The target, a DUF6451 domain-containing protein from Schistosoma: MENVEKFTYLGSIIDEQGGSDADVKARIGKARTAFLQLKNIWNSKQLSTNIKVRIFNTNVKAVLLYGAETWRTTTTTIKKVQVFINSCLRKILNIHWPDTISNSLLWERTNQLPAEEEIRKR

The starting nanobody (VHH): QWQLVESGGGLVQAGGSLRLSCTASGFLSRIDYMGWYRQTAGNEREWVAFIGSDSYTYYADSVKGRFTISRDNAKNTVYLQMNSLKPEDTAVYYCAAIVLRGRGELHWGQGTPVTVSS

Predicted structure:
């Protein structure tokens, strides 16, 4: 029956389009592009961590968190955002696997708040 | 062609003050950050202070409270007021400019020597 199929199809589309997950994914994609674009900054041995983190906050994190006040703050959404931020910060600190540091130490060294806290302040 | 021109270096007694300036010209893109590095003989360049186009400032721990960075965006000029100078502040001070357009570029001036006598 065509109406039943359209309803199910529209239901799937609404769930995919209505969820914050699609917007978060798009924001992460834009932020990743912004981060990769500035590779000379992150790879510079002449720039201090402090200035790299400032540039990250103003040119990558700002893109990532644009409109974050409208997101559903689910555990999954927060985790995706936090994973992306941590990945960028580890590259800024030149930390490569297998060398690792805890998330709390990472945030201390980069003067960052957990993503959940930053999203809530918006 | 771009230039970064430093001035204000010289010889000063410990406890004294100097004001460095750096004027940028010939840049095709906005300069997003300007600042200062310094270098002593046999060592790598050391970050001192940076200021963004939004006037937000960053300082190395060794100079906090003694050095003040400021910027005149209209003139593309950065100033470093150095107070309470110590012999360990003796170095060649380099102006630096960061242009974020594209992949990011770091530009250096020629350096201005500062000597702090004990």
């Amino acid at each position: 029956m065509e109406n039943v199929e359209k309803f199910t199809y529209l239901g799937s589309i609404i769930d995919e389009q209505g969820g914050s997950d699609a917007d978060v994914k798009a924001r992460i994609g834009k932020a990743r592009t912004a981060f990769l674009q500035l590779k000379n900054i992150w790879n510079s041995k002449q720039l201090s961590t402090n200035i790299k983190v400032r540039i990250f906050n103003t040119n990558v994190k700002a893109v990532l968190l644009y409109g974050a006040e409208t997101w559903r703050t689910t555990t999954t959404t927060i985790k995706k955002v936090q994973v992306f931020i941590n990945s960028c910060l580890r590259k800024i600190l030149n930390i490569h696997w297998p060398d690792t540091i805890s998330n709390s130490l990472l945030w201390e060294r980069t003067n960052q708040l957990p993503a959940e806290e930053e999203i809530r302040k918006r | 062609q771009w230039q970064l021109v430093e001035s204000g270096g010289g010889l000063v007694q410990a406890g004294g003050s100097l004001r460095l300036s750096c004027t940028a010209s010939g840049f095709l893109s906005r300069i997003d950050y300007m600042g200062w590095y310094r270098q002593t003989a046999g060592n790598e360049r050391e970050w001192v202070a940076f200021i963004g186009s939004d006037s937000y400032t960053y300082y190395a721990d060794s100079v906090k409270g003694r050095f003040t960075i400021s910027r005149d965006n209209a003139k593309n000029t950065v100033y470093l007021q150095m107070n309470s100078l110590k012999p360990e502040d003796t170095a060649v001070y380099y102006c630096a400019a960061i242009v974020l357009r594209g992949r990011g570029e770091l530009h250096w001036g020629q350096g201005t020597p500062v000597t702090v006598s004990s």

Residues are numbered sequentially along each chain, without an antibody numbering scheme. Every structure and binding effect here was predicted by a model, not measured.

The site on the target combined helical residues from Q37 to I41 and from N50 to N59 with a loop carrying Q46 and L47. The starting nanobody covered the target's hydrophobic L38, I41, L47, I51 and I55 with Y33 from CDR1, F50 from CDR2, and I98, L100 and L106 from CDR3. Its D54 formed a salt bridge with target R54, while framework residues Y37 and W108 met the target's loop.

## Mutant 1: S55G and E105R

Swapping S55G in CDR2 and E105R in CDR3 raised predicted affinity over the start. Binder position 55 had no steady target contact before or after, and position 105 only grazed target I41 in both forms. A backbone hydrogen bond between binder R103 and target N40 was lost, so the contacts did not explain the gain. Both swaps were carried forward, though neither could be credited alone.

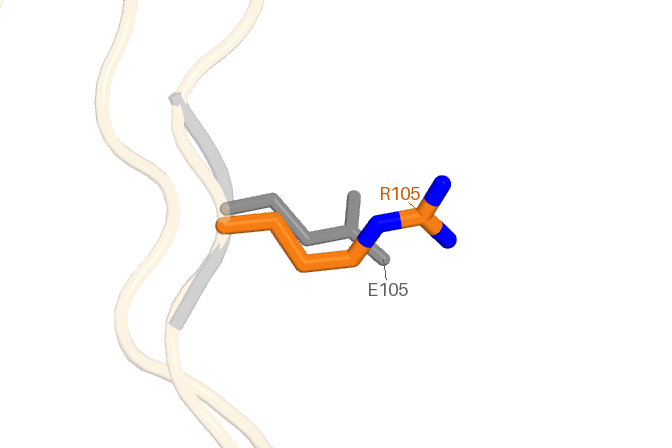
E105R, with the old side chain gray and the new one orange; target residues, blue in close-ups, were too distant to draw here. These views use one predicted model apiece and draw its polar contacts as dashes; the text counts only contacts that most of the models share.

## Mutant 2: Y33T and Y56W

Y33T with Y56W ranked far worse than the best design so far. Y33 had rested against target R54 and I55, whereas threonine only brushed target I55 and N59. W56 reached target I51, R54 and I55, but the pose shifted. Despite new hydrogen bonds elsewhere, the binder lost its D54 salt bridge and the contact between its I98 and target L47.

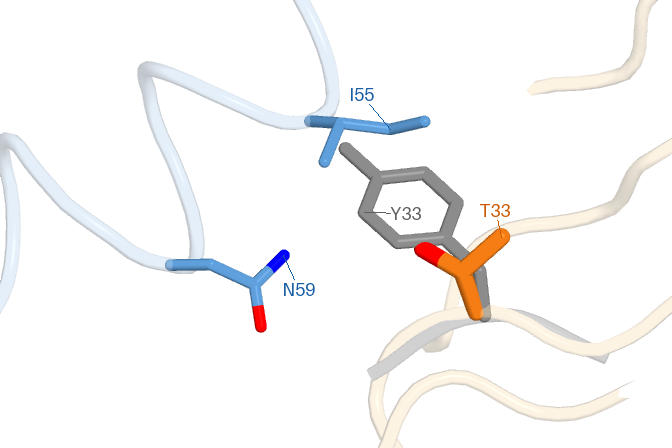
Y33T near target I55 and N59, with the old binder laid onto the new pose.

## Mutant 3: Y33I and Y58G

Together, Y33I and Y58G were predicted to destabilize the complex severely. The swaps removed one ring lying against target R54 and I55 and another touching target N50, I51 and R54. The mutant could not be placed reliably, perhaps because so much packing surface went at once.

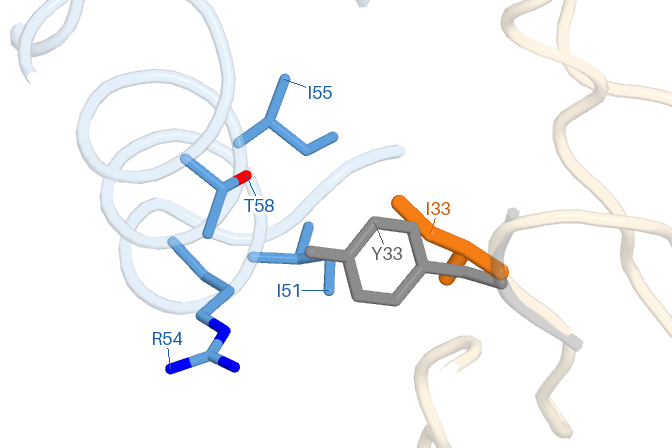
Y33I laid onto the earlier pose, beside target I51, R54, I55 and T58.

## Mutant 4: R103N

Predicted affinity fell with R103N in CDR3. Arginine had skimmed target Q37, L38, K39 and N40, and asparagine kept all but the touch on K39. Such faint contacts offered little explanation for the drop.

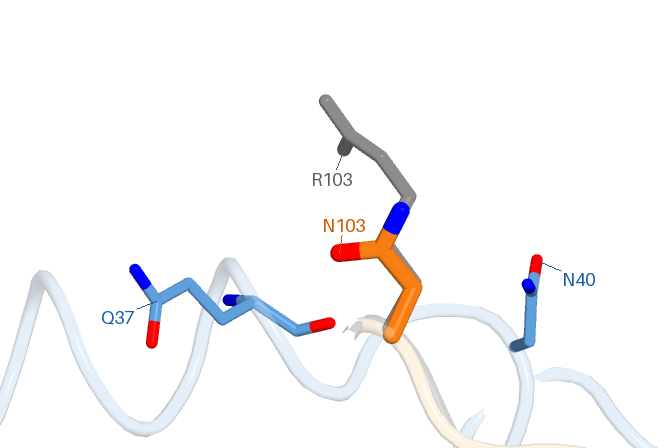
R103N beside target Q37 and N40.

## Mutant 5: I98H

The CDR3 swap I98H ranked far worse. Isoleucine had nestled against target L47 and I55, and with histidine no convincing binding pose emerged. A polar, flat ring was probably a poor match for those two aliphatic side chains.

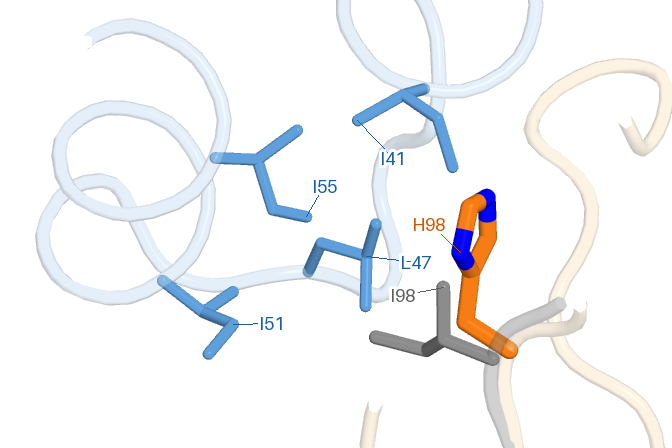
I98H laid onto the earlier pose, among target I41, L47, I51 and I55.

## Mutant 6: G102V and R103G

With G102V and R103G, predicted affinity fell sharply. The original residues had made only glancing contact with the target's Q37 to N40 stretch, yet the mutant's placement became uncertain. Moving the glycine along by one position may have changed the shapes CDR3 could adopt.

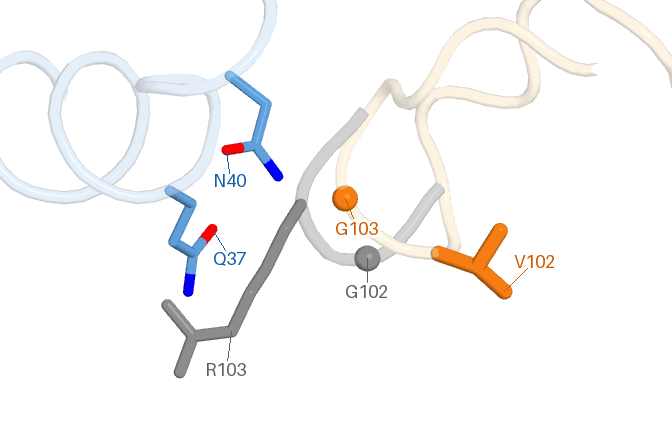
G102V and R103G near target Q37 and N40.

## Mutant 7: R105V

R105V left predicted affinity about the same. Valine grazed target I41 just as arginine had, suggesting that this peripheral position did not need a positive charge. The best design so far kept R105.

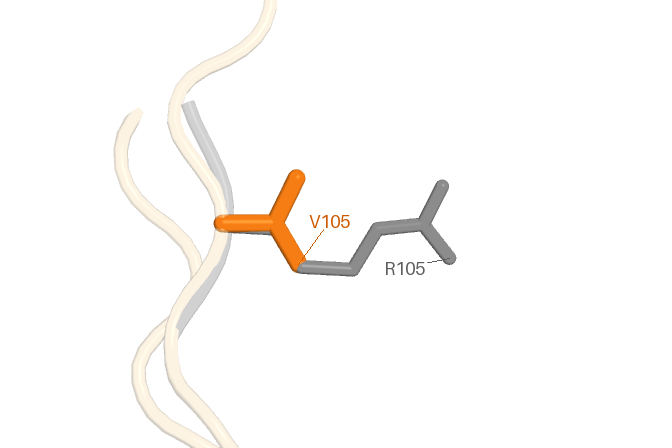
R105V, with no target residue near enough to draw.

## Mutant 8: Y56E and G104I

The pair Y56E and G104I ranked far worse. Y56 had leaned on target R54, and the backbone of G104 had hydrogen-bonded to target N40. Although glutamate could in principle pair with arginine, no reliable pose was found. The lost ring, the added bulk in CDR3, or both could have been responsible.

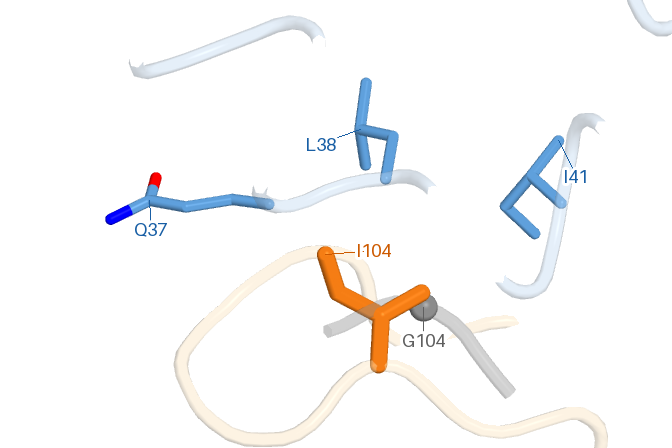
G104I near target Q37, L38 and I41.

## Mutant 9: T57L

T57L in CDR2 ranked about level with the best design so far. Neither side chain made steady contact with the target. Elsewhere, binder W47 gained contacts with the target's loop and replaced binder Y37 as a hydrogen-bond partner for the backbone of target Q46. The swap was not kept.

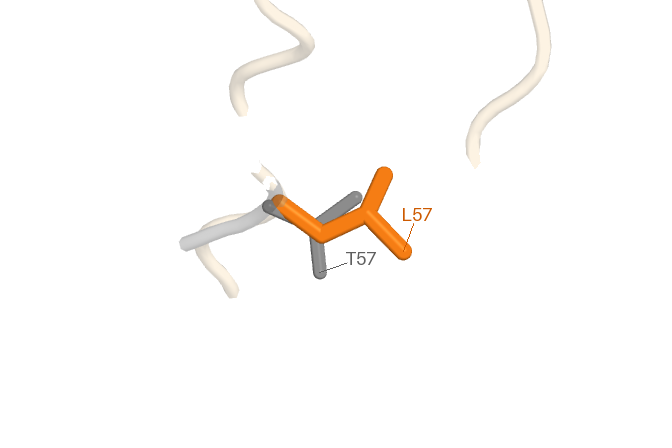
T57L, with no target residue within drawing distance.

## Mutant 10: L100K

L100K was predicted to destabilize the complex greatly. Leucine had sat against target L38, I41 and I55, and the lysine mutant had no dependable pose. Burying a charge among those hydrophobic residues would likely cost its hydration without supplying a partner.

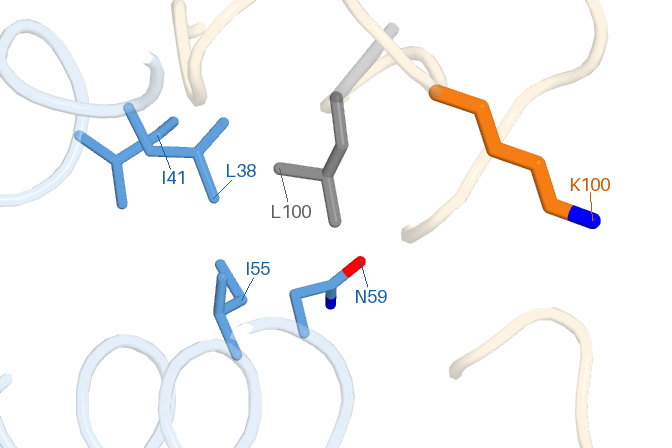
L100K laid onto the earlier pose, near target L38, I41, I55 and N59.

## Mutant 11: I98M

Predicted affinity fell steeply with I98M. Where isoleucine had met target L47 and I55, methionine left the binding geometry unresolved. Both are hydrophobic and similar in size, so the branched shape of isoleucine seemed to matter as well.

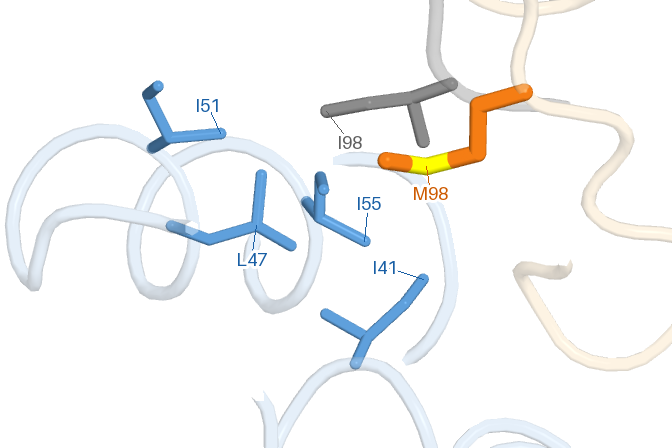
I98M among target I41, L47, I51 and I55.

## Mutant 12: G104L

On its own, G104L ranked far worse. Glycine had offered a backbone hydrogen bond to target N40, and the model could not settle on a pose with leucine. As may also have happened with G104I, a bulky side chain probably crowded the loop or restricted its backbone.

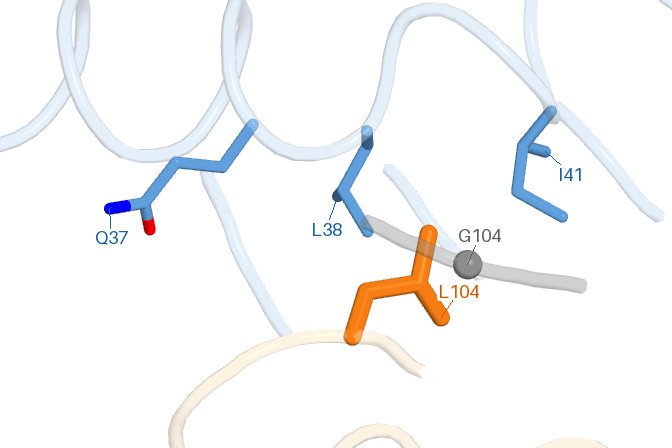
G104L near target Q37, L38 and I41.

## Mutant 13: I98W

I98W was predicted to destabilize the complex strongly. The compact contact with target L47 and I55 gave way to an uncertain pose. Histidine, methionine and tryptophan had now all fared badly here, pointing to a need for a close fit that extra bulk could not supply.

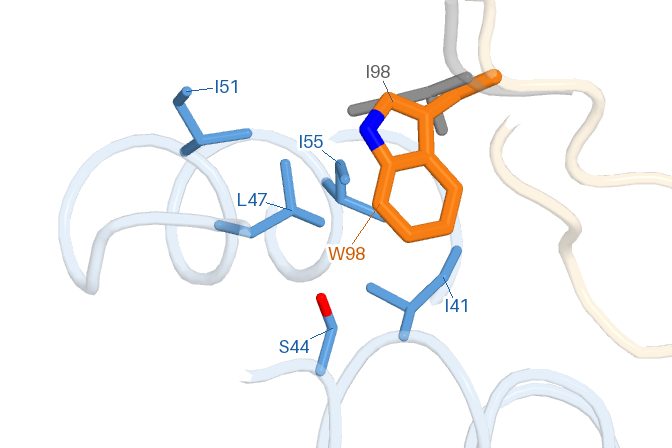
I98W with target I41, S44, L47, I51 and I55.

## Mutant 14: Y33D and Y56R

Combining Y33D and Y56R sent predicted affinity far down. Both tyrosines had touched target R54, with Y33 also covering target I55, and the mutant yielded no trustworthy pose. Aspartate near a hydrophobic surface and arginine near another arginine were both plausible liabilities.

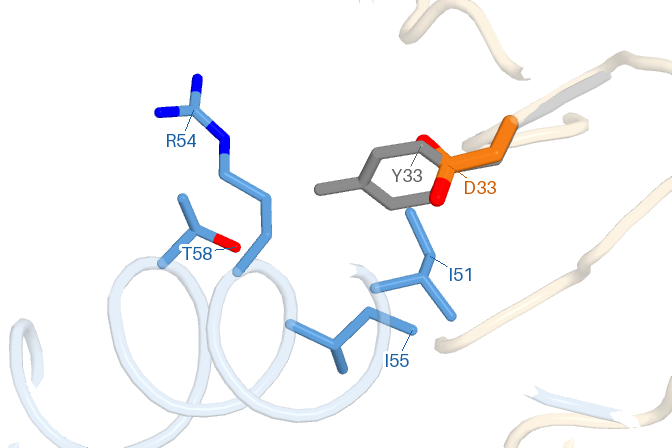
Y33D laid onto the earlier pose, beside target I51, R54, I55 and T58.

## Mutant 15: Y56W

Y56W alone ranked better and became the best design so far. Tryptophan kept the contact with target R54 and extended to target I51, probably thanks to its broader ring. Hydrogen bonds also appeared from binder Y33 to target R54 and from binder Y58 to target N50. In hindsight, the trouble in mutant 2 likely came from Y33T or from the combination.

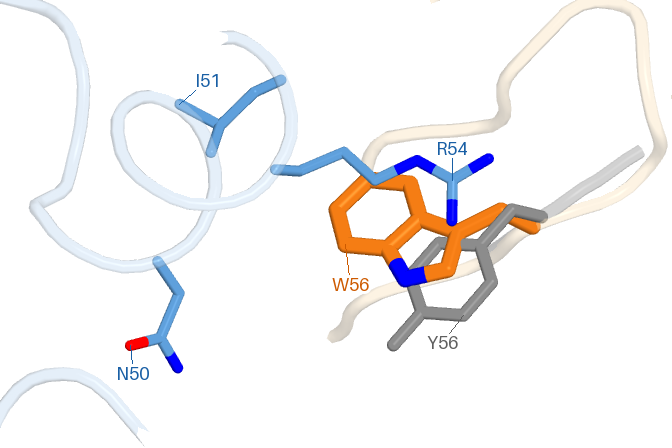
Y56W beside target N50, I51 and R54.

## Mutant 16: Y33L

Made on the design carrying W56, Y33L caused a large fall in predicted affinity. Tyrosine had spanned target I51, R54 and I55 and hydrogen-bonded to that arginine. With leucine the binder could not be docked with confidence, suggesting that hydrophobicity alone was no substitute for the ring and its hydroxyl.

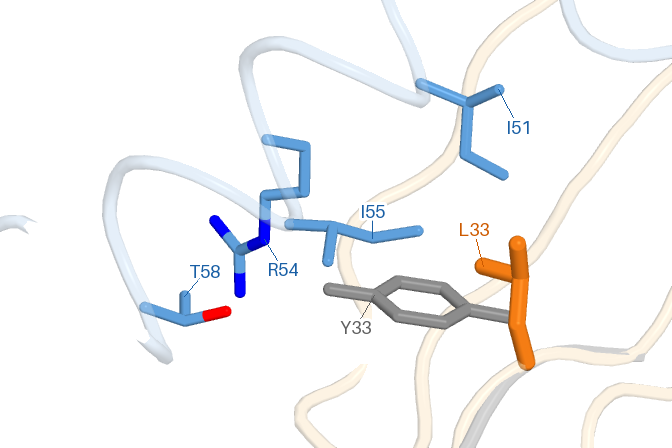
Y33L laid onto the earlier pose, near target I51, R54, I55 and T58.

## Mutant 17: Y58D

Y58D was predicted to stabilize the complex and was kept. Aspartate gave up the ring's packing against target N50 but retained a hydrogen bond to it, so a small polar group appeared sufficient. Binder F50 gained contact with target L47 and the backbone of binder G102 hydrogen-bonded to target Q37, while binder W47 lost its contact with target S48. The benefit may have come from this wider adjustment.

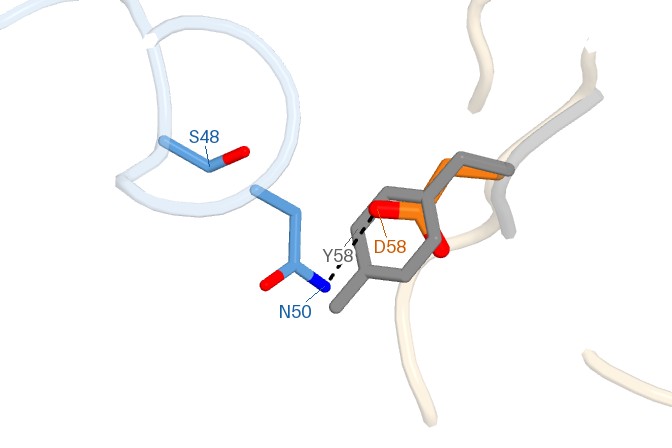
Y58D beside target S48 and N50.

## The final design

The best design overall was mutant 17: QWQLVESGGGLVQAGGSLRLSCTASGFLSRIDYMGWYRQTAGNEREWVAFIGSDGWTDYADSVKGRFTISRDNAKNTVYLQMNSLKPEDTAVYYCAAIVLRGRGRLHWGQGTPVTVSS

It carried S55G, Y56W, Y58D and E105R, ranked far better than the start, and had a confidently predicted interface.

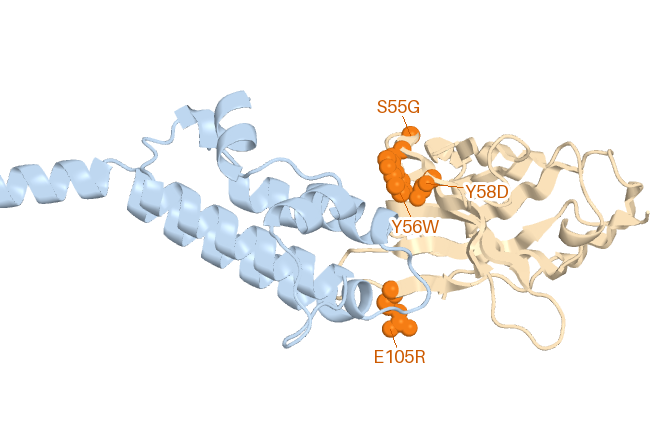
The final complex, with the target pale blue, the binder pale orange and the side chains that differ from the start as orange spheres.

## What this target wants

The predictions favored branched hydrophobic side chains at the heart of CDR3, with I98 against target L47 and I51, and L100 against target I41 and I55. Aromatic rings completed the cover: Y33 over target I51, R54 and I55, F50 over target L47 and I51, and W56 over target I51 and R54.

Around that core, they favored a small hydrogen-bonding residue, D58, facing target N50, and glycine at binder position 104. Binder D54 paired with target R54, while binder Y37, L106 and W108 held the target's loop, although these four and F50 were never varied. Binder positions 57 and 105 tolerated change.

The models argued against reshaping I98, putting a charge at L100, adding bulk at G104, shortening R103 or removing the ring of Y33. At the binder's core positions, even a swap that stayed hydrophobic could carry a large predicted cost.